Side-chain replacements in an antibody against an actinomycete PIN domain protein

The target was a PIN domain-containing protein from Actinomycetes, with the sequence: MIVIDSGPLVAAVNLRDRYHEPCARLLRSHSGPLLVPTTVVTEVCRLIERRQRSKAEAAFLTSFRAGLALADVTAEDLDRMSELVEVYADLPLGAVDASVIALAERLGLVPADE

The starting antibody Fv, its heavy chain (HC) and light chain (LC) each numbered sequentially, was: VH: EVQLQESGTELVKPGASVKISCKASGYTFKNYLMHWVKQRPEQGLEWIGYISSDGSYTKYNEKFKVKATLTADQSSSTAYMQLNSLTSEDSAVYFCKRQRKYYPSFDYWGQGTTLTVSS VL: DIELTQSPSSLSASLGGKVTITCKASQDVRRTMGWYQHKPGKGPRLLIHYTDRLAPGIPSRFRGSGSGRDYSFSISNLEGGDIATYYCLQGPLSQTFGGGTKLEIK

The predicted pose of the binder on its target:
């Protein structure tokens, strides 16, 4: 089981992304559930909307009935996300990316390495 | 299959400059930093600085801010460190170390580059 | 600049025992302390980050704790494979290494 951030999901739905094939291969090849935080769902939808791809957005949303697993971000995760944002301020770290890390830590999972 | 291959051992004269390379093999993407670390046997490990793999972010240890310049070439997946105005104090082993930007459990170290500064 | 004082510089302990290593920072580092294991002939390995969080694949017999300037690292149920030099590391971005602790097991 791995936690997926928004980058691979956006790349997987966009055939023109140079990372499309590596990300699509990652999503197909993983034998366990692919866990998607609710914060990531919102970000992926926003990025698809910027490209005016309503059909792709609808397909993404329905994919949670076909294999992607959803994970809620909790108050405990928000506390950890606050710490992470401060620790990585110089890069920086956004809240959505912080939610992926916090959720992976709480569930004993490893974020996707792509 | 991820590897960090550093350039070979260097023997240089005082006052010269040297550029050490660290090539990542396999697909290495935006979520990584490349750190550089100096090792001398009785003085332990000293952090020099980091650069993001795409070159967008750098940070230096103040001790090395004048001595070292970090660069990266995205197209070749290679990070570089240039050391200037070399003295005998710069003789050391220099490691590149890849670190996942936000989840540091994926660090890998290069084999090290031995730099000897002598006349 | 942050300085780390790691103690002790060397330790000797028995199989199955427990050891504790300390690291004191020159200022409050807000729990940004990690611990590395370094064995000869291998690259260093991250064990713990952010004071008490285990890196993936690291067994729970490795533990970290601390706050402010004062941090501790322990290994329980010592195994022969734990023979190594251990470093505290203040980071993860800007980094300072402790002086190291050589662990020998009898």

All structures and all effects of sequence changes described here were computed, and none was measured.

The first step, HC Tyr57 to Met, produced no change in predicted affinity. In CDR-H2, the tyrosine had rested on target Leu91 and hydrogen-bonded to its backbone. Methionine kept only the packing, suggesting that the hydrogen bond was dispensable. The starting design remained the current lead.

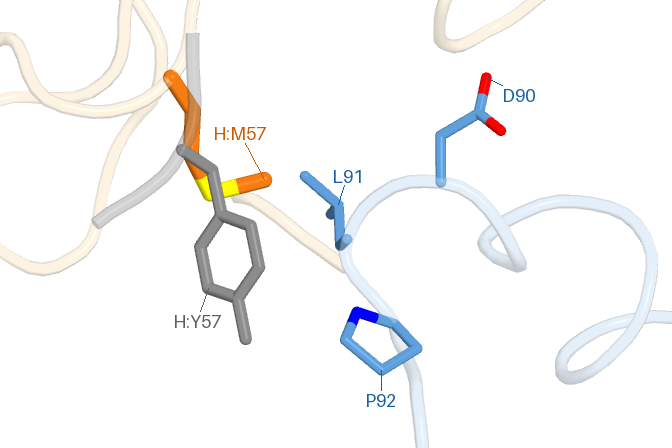
HC Tyr57 to Met beside target Asp90, Leu91 and Pro92, with the old side chain gray, the new one orange and target residues blue. Throughout, dashed lines are the polar contacts of just the one model drawn; only those that persist from model to model count as bonds in the text.

HC Tyr50 to His was predicted to make a worse binder. This CDR-H2 tyrosine had only grazed target Asp90 and Leu91, and the variant could not be placed reliably. A smaller, more polar ring may have been a poorer neighbor for the leucine.

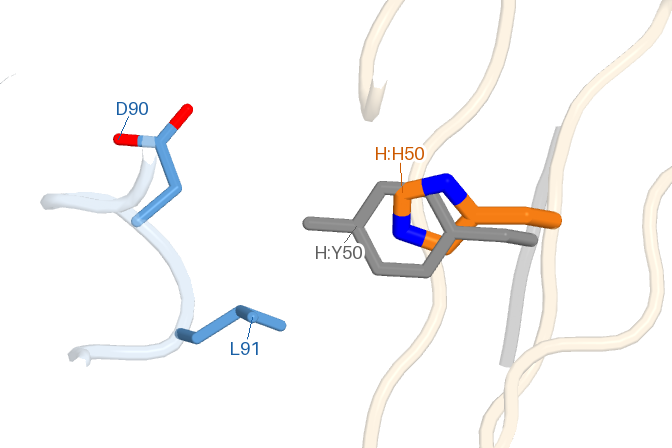
HC Tyr50 to His near target Asp90 and Leu91.

Together, HC Phe29 to Trp, HC Tyr103 to Gly and HC Phe106 to Met were predicted to harm binding. HC Phe29 had lacked a steady contact, but in CDR-H3, Tyr103 had brushed target Ile101 and its surroundings, and Phe106 had lain against target Val110 and Asp113. The new pose was uncertain. Losing two rings and adding a flexible glycine could have loosened the loop.

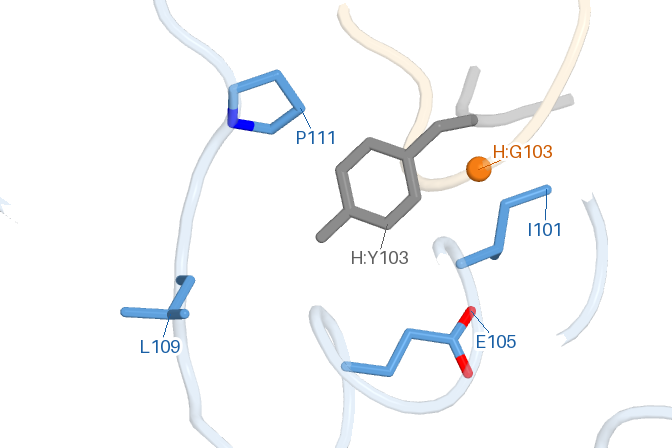
HC Tyr103 to Gly near target Ile101, Glu105, Leu109 and Pro111.

With HC Phe29 to Met, HC Lys59 to Tyr and LC Tyr50 to Glu, modelled binding got worse. HC Lys59 had formed a salt bridge with target Asp90, which tyrosine cannot do. LC Tyr50, in CDR-L2, had covered Arg80, Glu83 and Val87 on a target helix, where glutamate might meet repulsion from Glu83. No dependable pose emerged to distinguish these explanations.

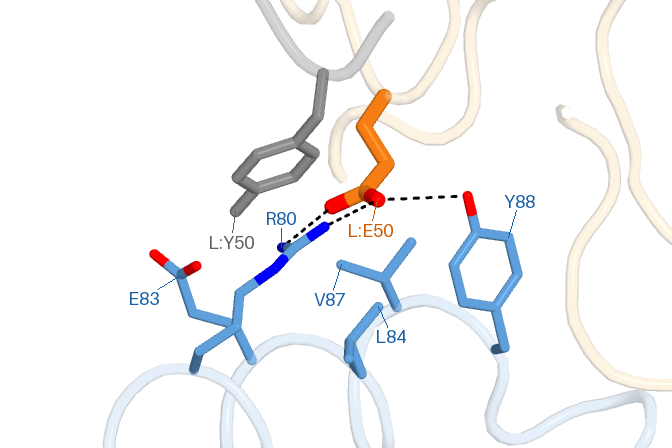
LC Tyr50 to Glu beside target Arg80, Glu83 and Val87.

Against the current lead, HC Lys101 to Glu, HC Tyr102 to Lys and LC Leu93 to Phe lost on predicted binding by a wide margin. All three original residues had touched target Leu91. HC Tyr102 had also nestled against target Tyr88, Pro92, Leu93 and Ile101, hydrogen-bonding to the Pro92 backbone. Lysine would suit this hydrophobic site poorly, although the variant's pose was unresolved and no replacement was isolated.

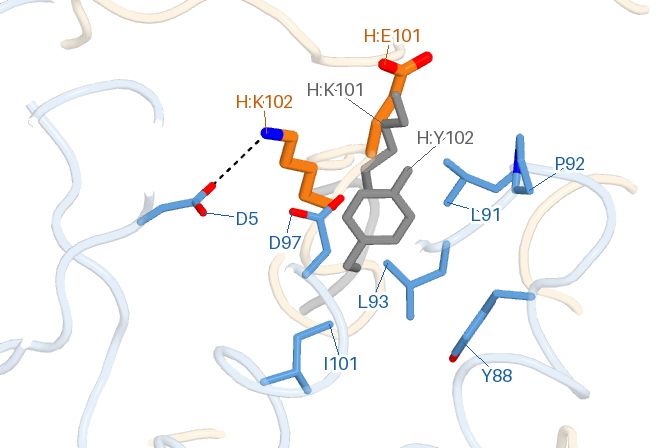
HC Tyr102 to Lys and HC Lys101 to Glu near target Tyr88, Leu91, Pro92 and Ile101.

The combination of HC Tyr32 to Lys, LC Thr32 to Val and LC Leu93 to His lowered predicted affinity. HC Tyr32 had skimmed target Asp113, LC Thr32 had leaned on target Val87, and LC Leu93, in CDR-L3, had packed against target Tyr88 and Leu91. The new contacts could not be established, but a polar histidine was plausibly a poor substitute on that greasy surface.

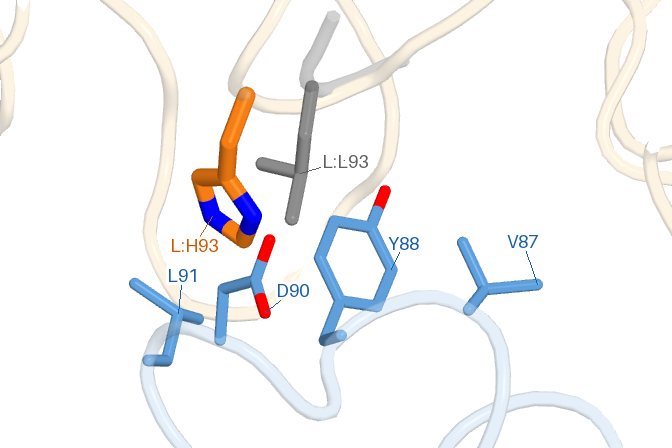
LC Leu93 to His beside target Val87, Tyr88 and Leu91.

HC Leu33 to His was expected to make a far worse binder. This CDR-H1 leucine had no steady target contact and the variant had no clear pose, so contacts did not explain the loss. The leucine may have supported neighboring loops close to target Leu91.

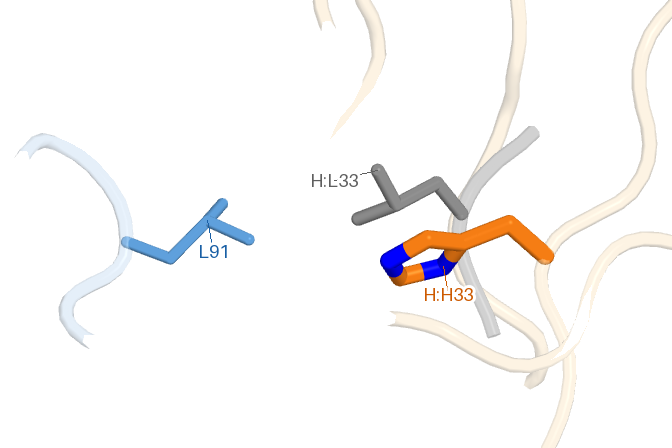
HC Leu33 to His near target Leu91.

Applied together, HC Tyr32 to Lys, HC Tyr57 to Trp and HC Arg100 to Ser were predicted to be highly detrimental. HC Arg100, in CDR-H3, had made a salt bridge with target Asp113 and a hydrogen bond to the target Ala112 backbone. Serine lacks that charge and reach. However, bulkier tryptophan beside target Leu91 or the lysine near Asp113 could also have contributed, and the complex was too uncertain to tell.

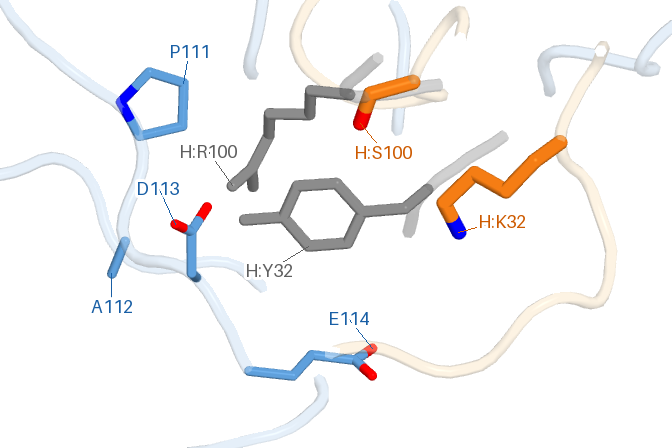
HC Arg100 to Ser and HC Tyr32 to Lys near target Ala112, Asp113 and Glu114.

With HC Phe29 to Met alone, modelled binding stayed about where it was. Methionine gave this CDR-H1 position a contact with target Glu114, and LC Tyr50 gained a hydrogen bond to target Glu83. Meanwhile, HC Tyr57 stopped packing on target Leu91, and LC Arg53 lost its packing on target Arg80 and its salt bridge with Glu83. The tie suggested that the other two replacements accounted for the fourth step's loss.

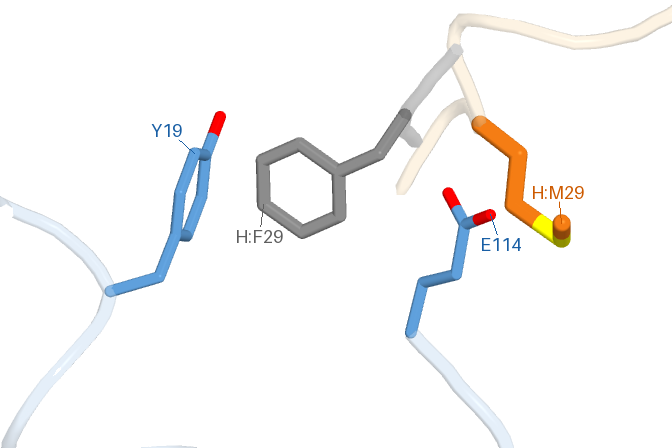
HC Phe29 to Met near target Tyr19 and Glu114.

HC Leu33 to Val fell behind the current lead in predicted binding. Again there was neither a steady old contact nor a trustworthy new pose. Since valine is also hydrophobic, the result hinted that leucine's length and shape mattered too.

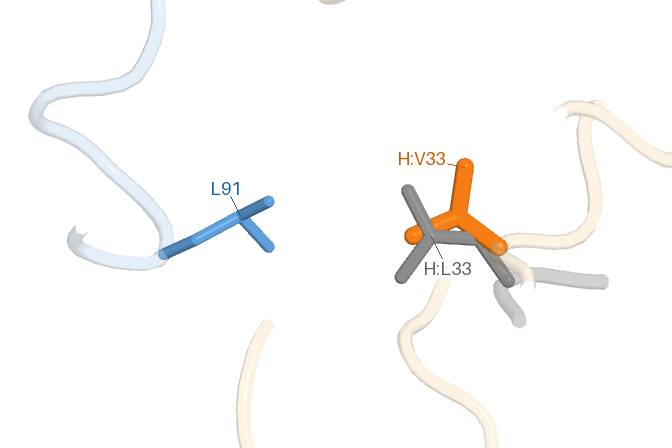
HC Leu33 to Val near target Leu91.

HC Phe29 to Tyr, HC Tyr103 to Asp and LC Tyr50 to Ile together left predicted affinity essentially unchanged. HC Tyr29 made no steady contact, HC Asp103 just reached target Tyr88, and LC Ile50 kept only a glancing touch on target Arg80. HC Phe106 left target Val110, and LC Arg53 again lost its hold on target Arg80 and Glu83. The thinner contacts did not explain the tie, but neither replaced tyrosine appeared indispensable.

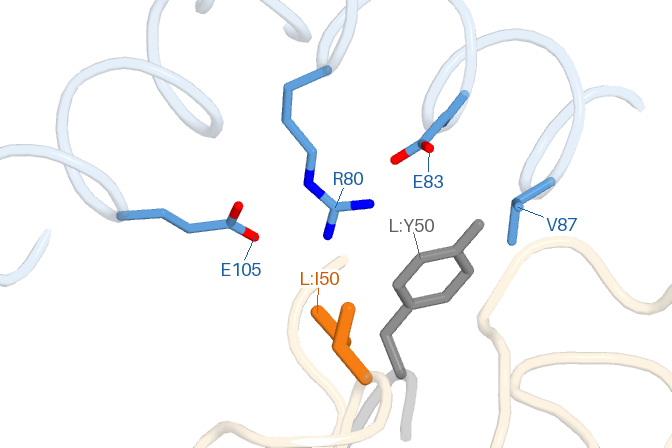
LC Tyr50 to Ile beside target Arg80, Glu83 and Val87.

HC Phe106 to Tyr was predicted to make a better binder. The phenylalanine had packed against target Val110 and Asp113, whereas tyrosine only brushed target Leu109, Val110 and Pro111. Nearby, HC Arg100 gained packing on target Asp113 and HC Tyr103 settled onto target Ile101. The added hydroxyl may therefore have helped indirectly, by changing how CDR-H3 sat. This variant became the current lead.

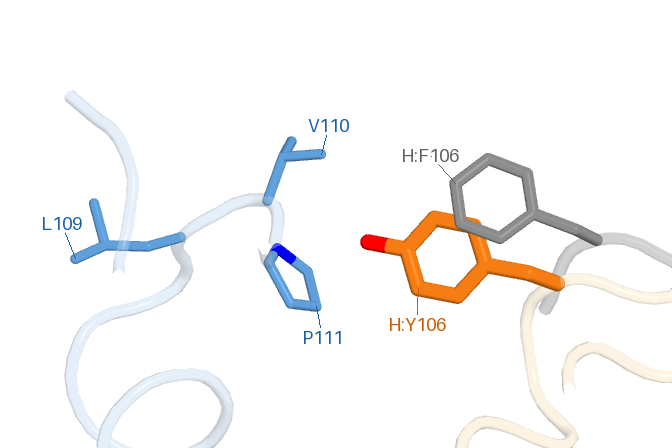
HC Phe106 to Tyr near target Leu109, Val110 and Pro111, with the old binder laid onto the new pose.

On this background, HC Tyr103 to Trp was predicted to be neutral. The larger ring kept the contacts with target Ile101 and Pro111 and added Ala104, while HC Tyr102 gained packing on target Pro92. HC Arg100 lost a hydrogen bond to the target Pro111 backbone, perhaps offsetting those gains. The replacement was set aside.

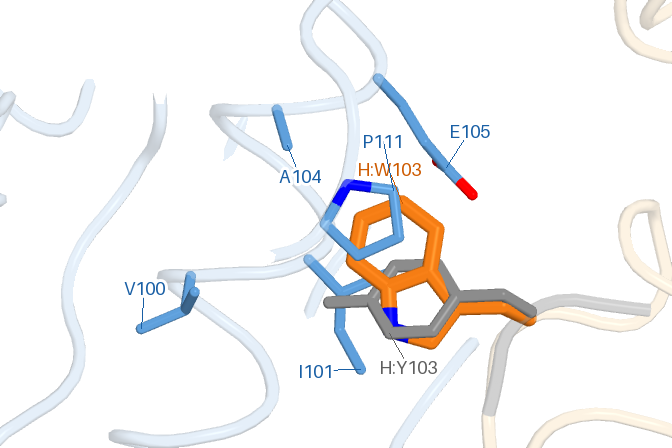
HC Tyr103 to Trp beside target Ile101, Ala104 and Pro111.

When HC Thr58 to Ile, HC Tyr103 to Trp and HC Ser105 to Gln came together, modelled binding got much better. The tryptophan spread over target Val100, Ile101, Ala104 and Pro111, a nonpolar patch suited to a broad ring. HC Leu33 now packed on target Leu91, HC Tyr102 on target Pro92, and LC Tyr50 hydrogen-bonded to target Arg80. HC Arg100 gave up its Pro111 hydrogen bond and Asp113 packing, and LC Tyr50 its packing on target Glu83.

Tryptophan alone had tied, so the gain apparently needed at least one companion. Neither HC position 58 nor 105 steadily touched the target before or after, which suggested an effect on loop shape. All three replacements were carried into the current lead.

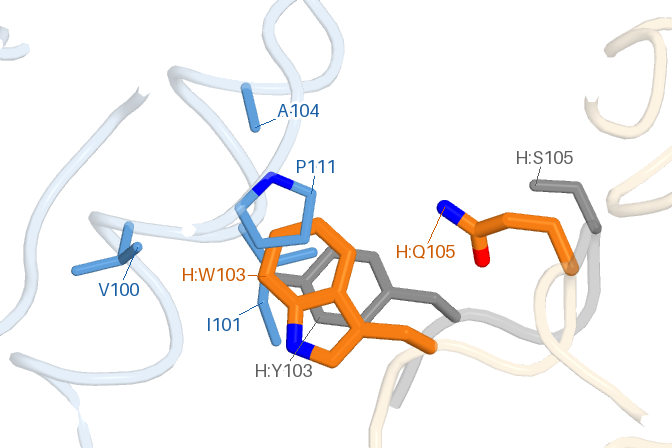
HC Tyr103 to Trp and HC Ser105 to Gln near target Val100, Ile101, Ala104 and Pro111.

HC Tyr27 to Arg tied with the current lead on computed binding and was not kept. In CDR-H1, it exchanged packing against target Asp113 for a salt bridge with the same residue. Charge pairs near solvent often yield little, because both partners must shed water.

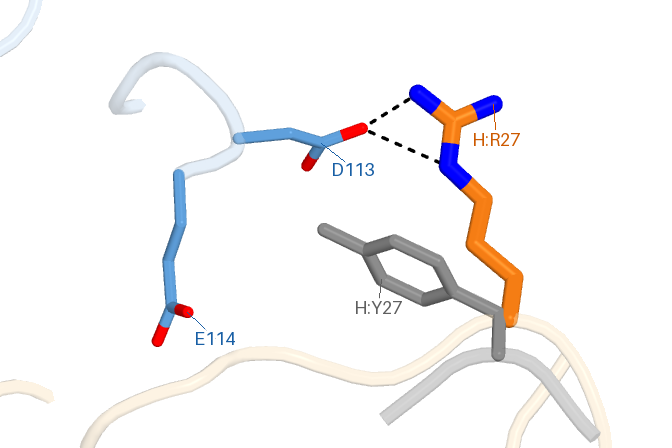
HC Tyr27 to Arg beside target Asp113 and Glu114.

HC Leu33 to Tyr, HC Tyr57 to Val and LC Tyr50 to Gln together reduced predicted affinity. Both HC positions lost contact with target Leu91, HC Tyr50 stopped packing on it, and the salt bridge between HC Lys59 and target Asp90 broke. LC Gln50 still hydrogen-bonded to target Arg80 but lost the packing there and the bond to Glu83. LC Thr32 gained packing on target Val87, apparently too little to offset the uncovering of Leu91.

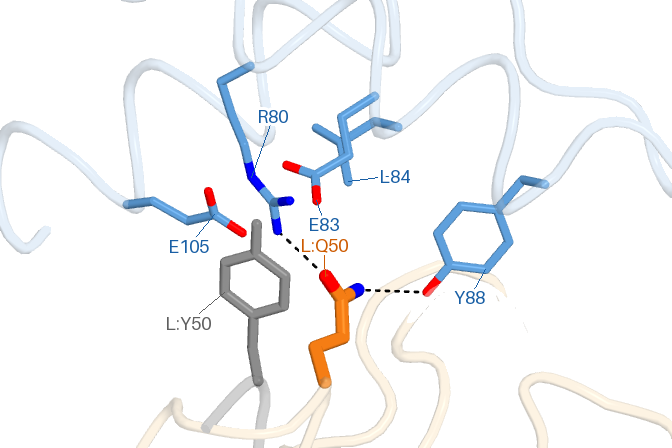
LC Tyr50 to Gln beside target Arg80, Glu83 and Tyr88.

HC Tyr27 to Ile, HC Phe29 to Gln and HC Lys30 to Leu were predicted to be neutral as a set, and were not kept. HC Ile27 lost contact with target Asp113, while HC Gln29 hydrogen-bonded to it instead of grazing Glu114. HC Leu30 preserved the hydrogen bond to target Glu114, which came from the binder's backbone and so did not require lysine.

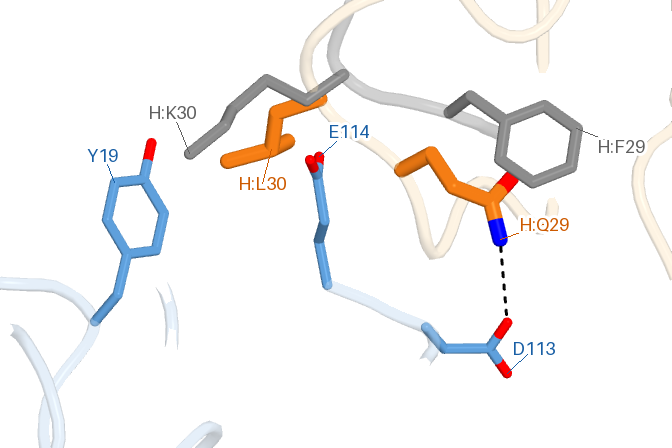
HC Lys30 to Leu and HC Phe29 to Gln near target Tyr19, Asp113 and Glu114.

The best design overall carried HC Thr58 to Ile, Tyr103 to Trp, Ser105 to Gln and Phe106 to Tyr. It was predicted to bind far better than the start, with a moderately confident interface.

Its sequence was: VH: EVQLQESGTELVKPGASVKISCKASGYTFKNYLMHWVKQRPEQGLEWIGYISSDGSYIKYNEKFKVKATLTADQSSSTAYMQLNSLTSEDSAVYFCKRQRKYWPQYDYWGQGTTLTVSS VL: DIELTQSPSSLSASLGGKVTITCKASQDVRRTMGWYQHKPGKGPRLLIHYTDRLAPGIPSRFRGSGSGRDYSFSISNLEGGDIATYYCLQGPLSQTFGGGTKLEIK

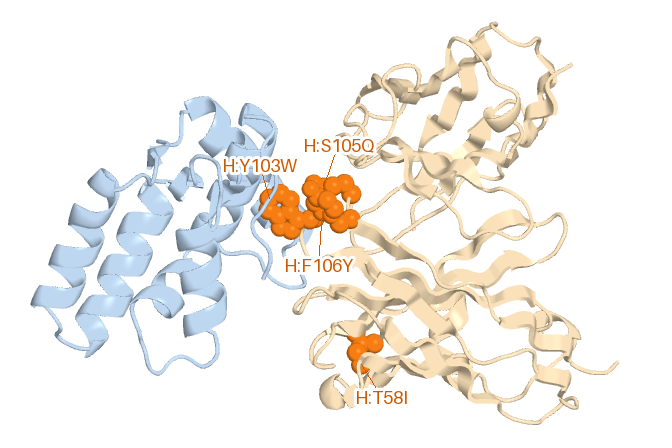
The whole final complex, with the target pale blue, the binder pale orange and side chains differing from the start as orange spheres.

The predictions favored a binder that enclosed target Leu91 and neighboring Tyr88 in nonpolar surface. That meant an aromatic HC Tyr102 at the center, leucine at HC 33, tyrosine at HC 50, a long hydrophobic side chain such as tyrosine or methionine at HC 57, and support from HC Lys101, LC Pro92 and LC Leu93. They also favored tyrosine at HC 106 near target Pro111, and tryptophan at HC 103 over the target Ile101 patch when accompanied by HC Ile58 and Gln105.

Around this core, the favored design kept basic residues facing target acids: HC Lys59 with Asp90, LC Arg30 with Glu86 and LC Arg53 with Glu105. HC Arg100 held the target Ala112 backbone, though none of these roles was tested singly. HC positions 27, 29 and 30 seemed tolerant. The predictions argued against replacing HC Leu33 or putting histidine at HC 50 and, less directly, against charging the HC Tyr102 site or stripping the cover from target Leu91.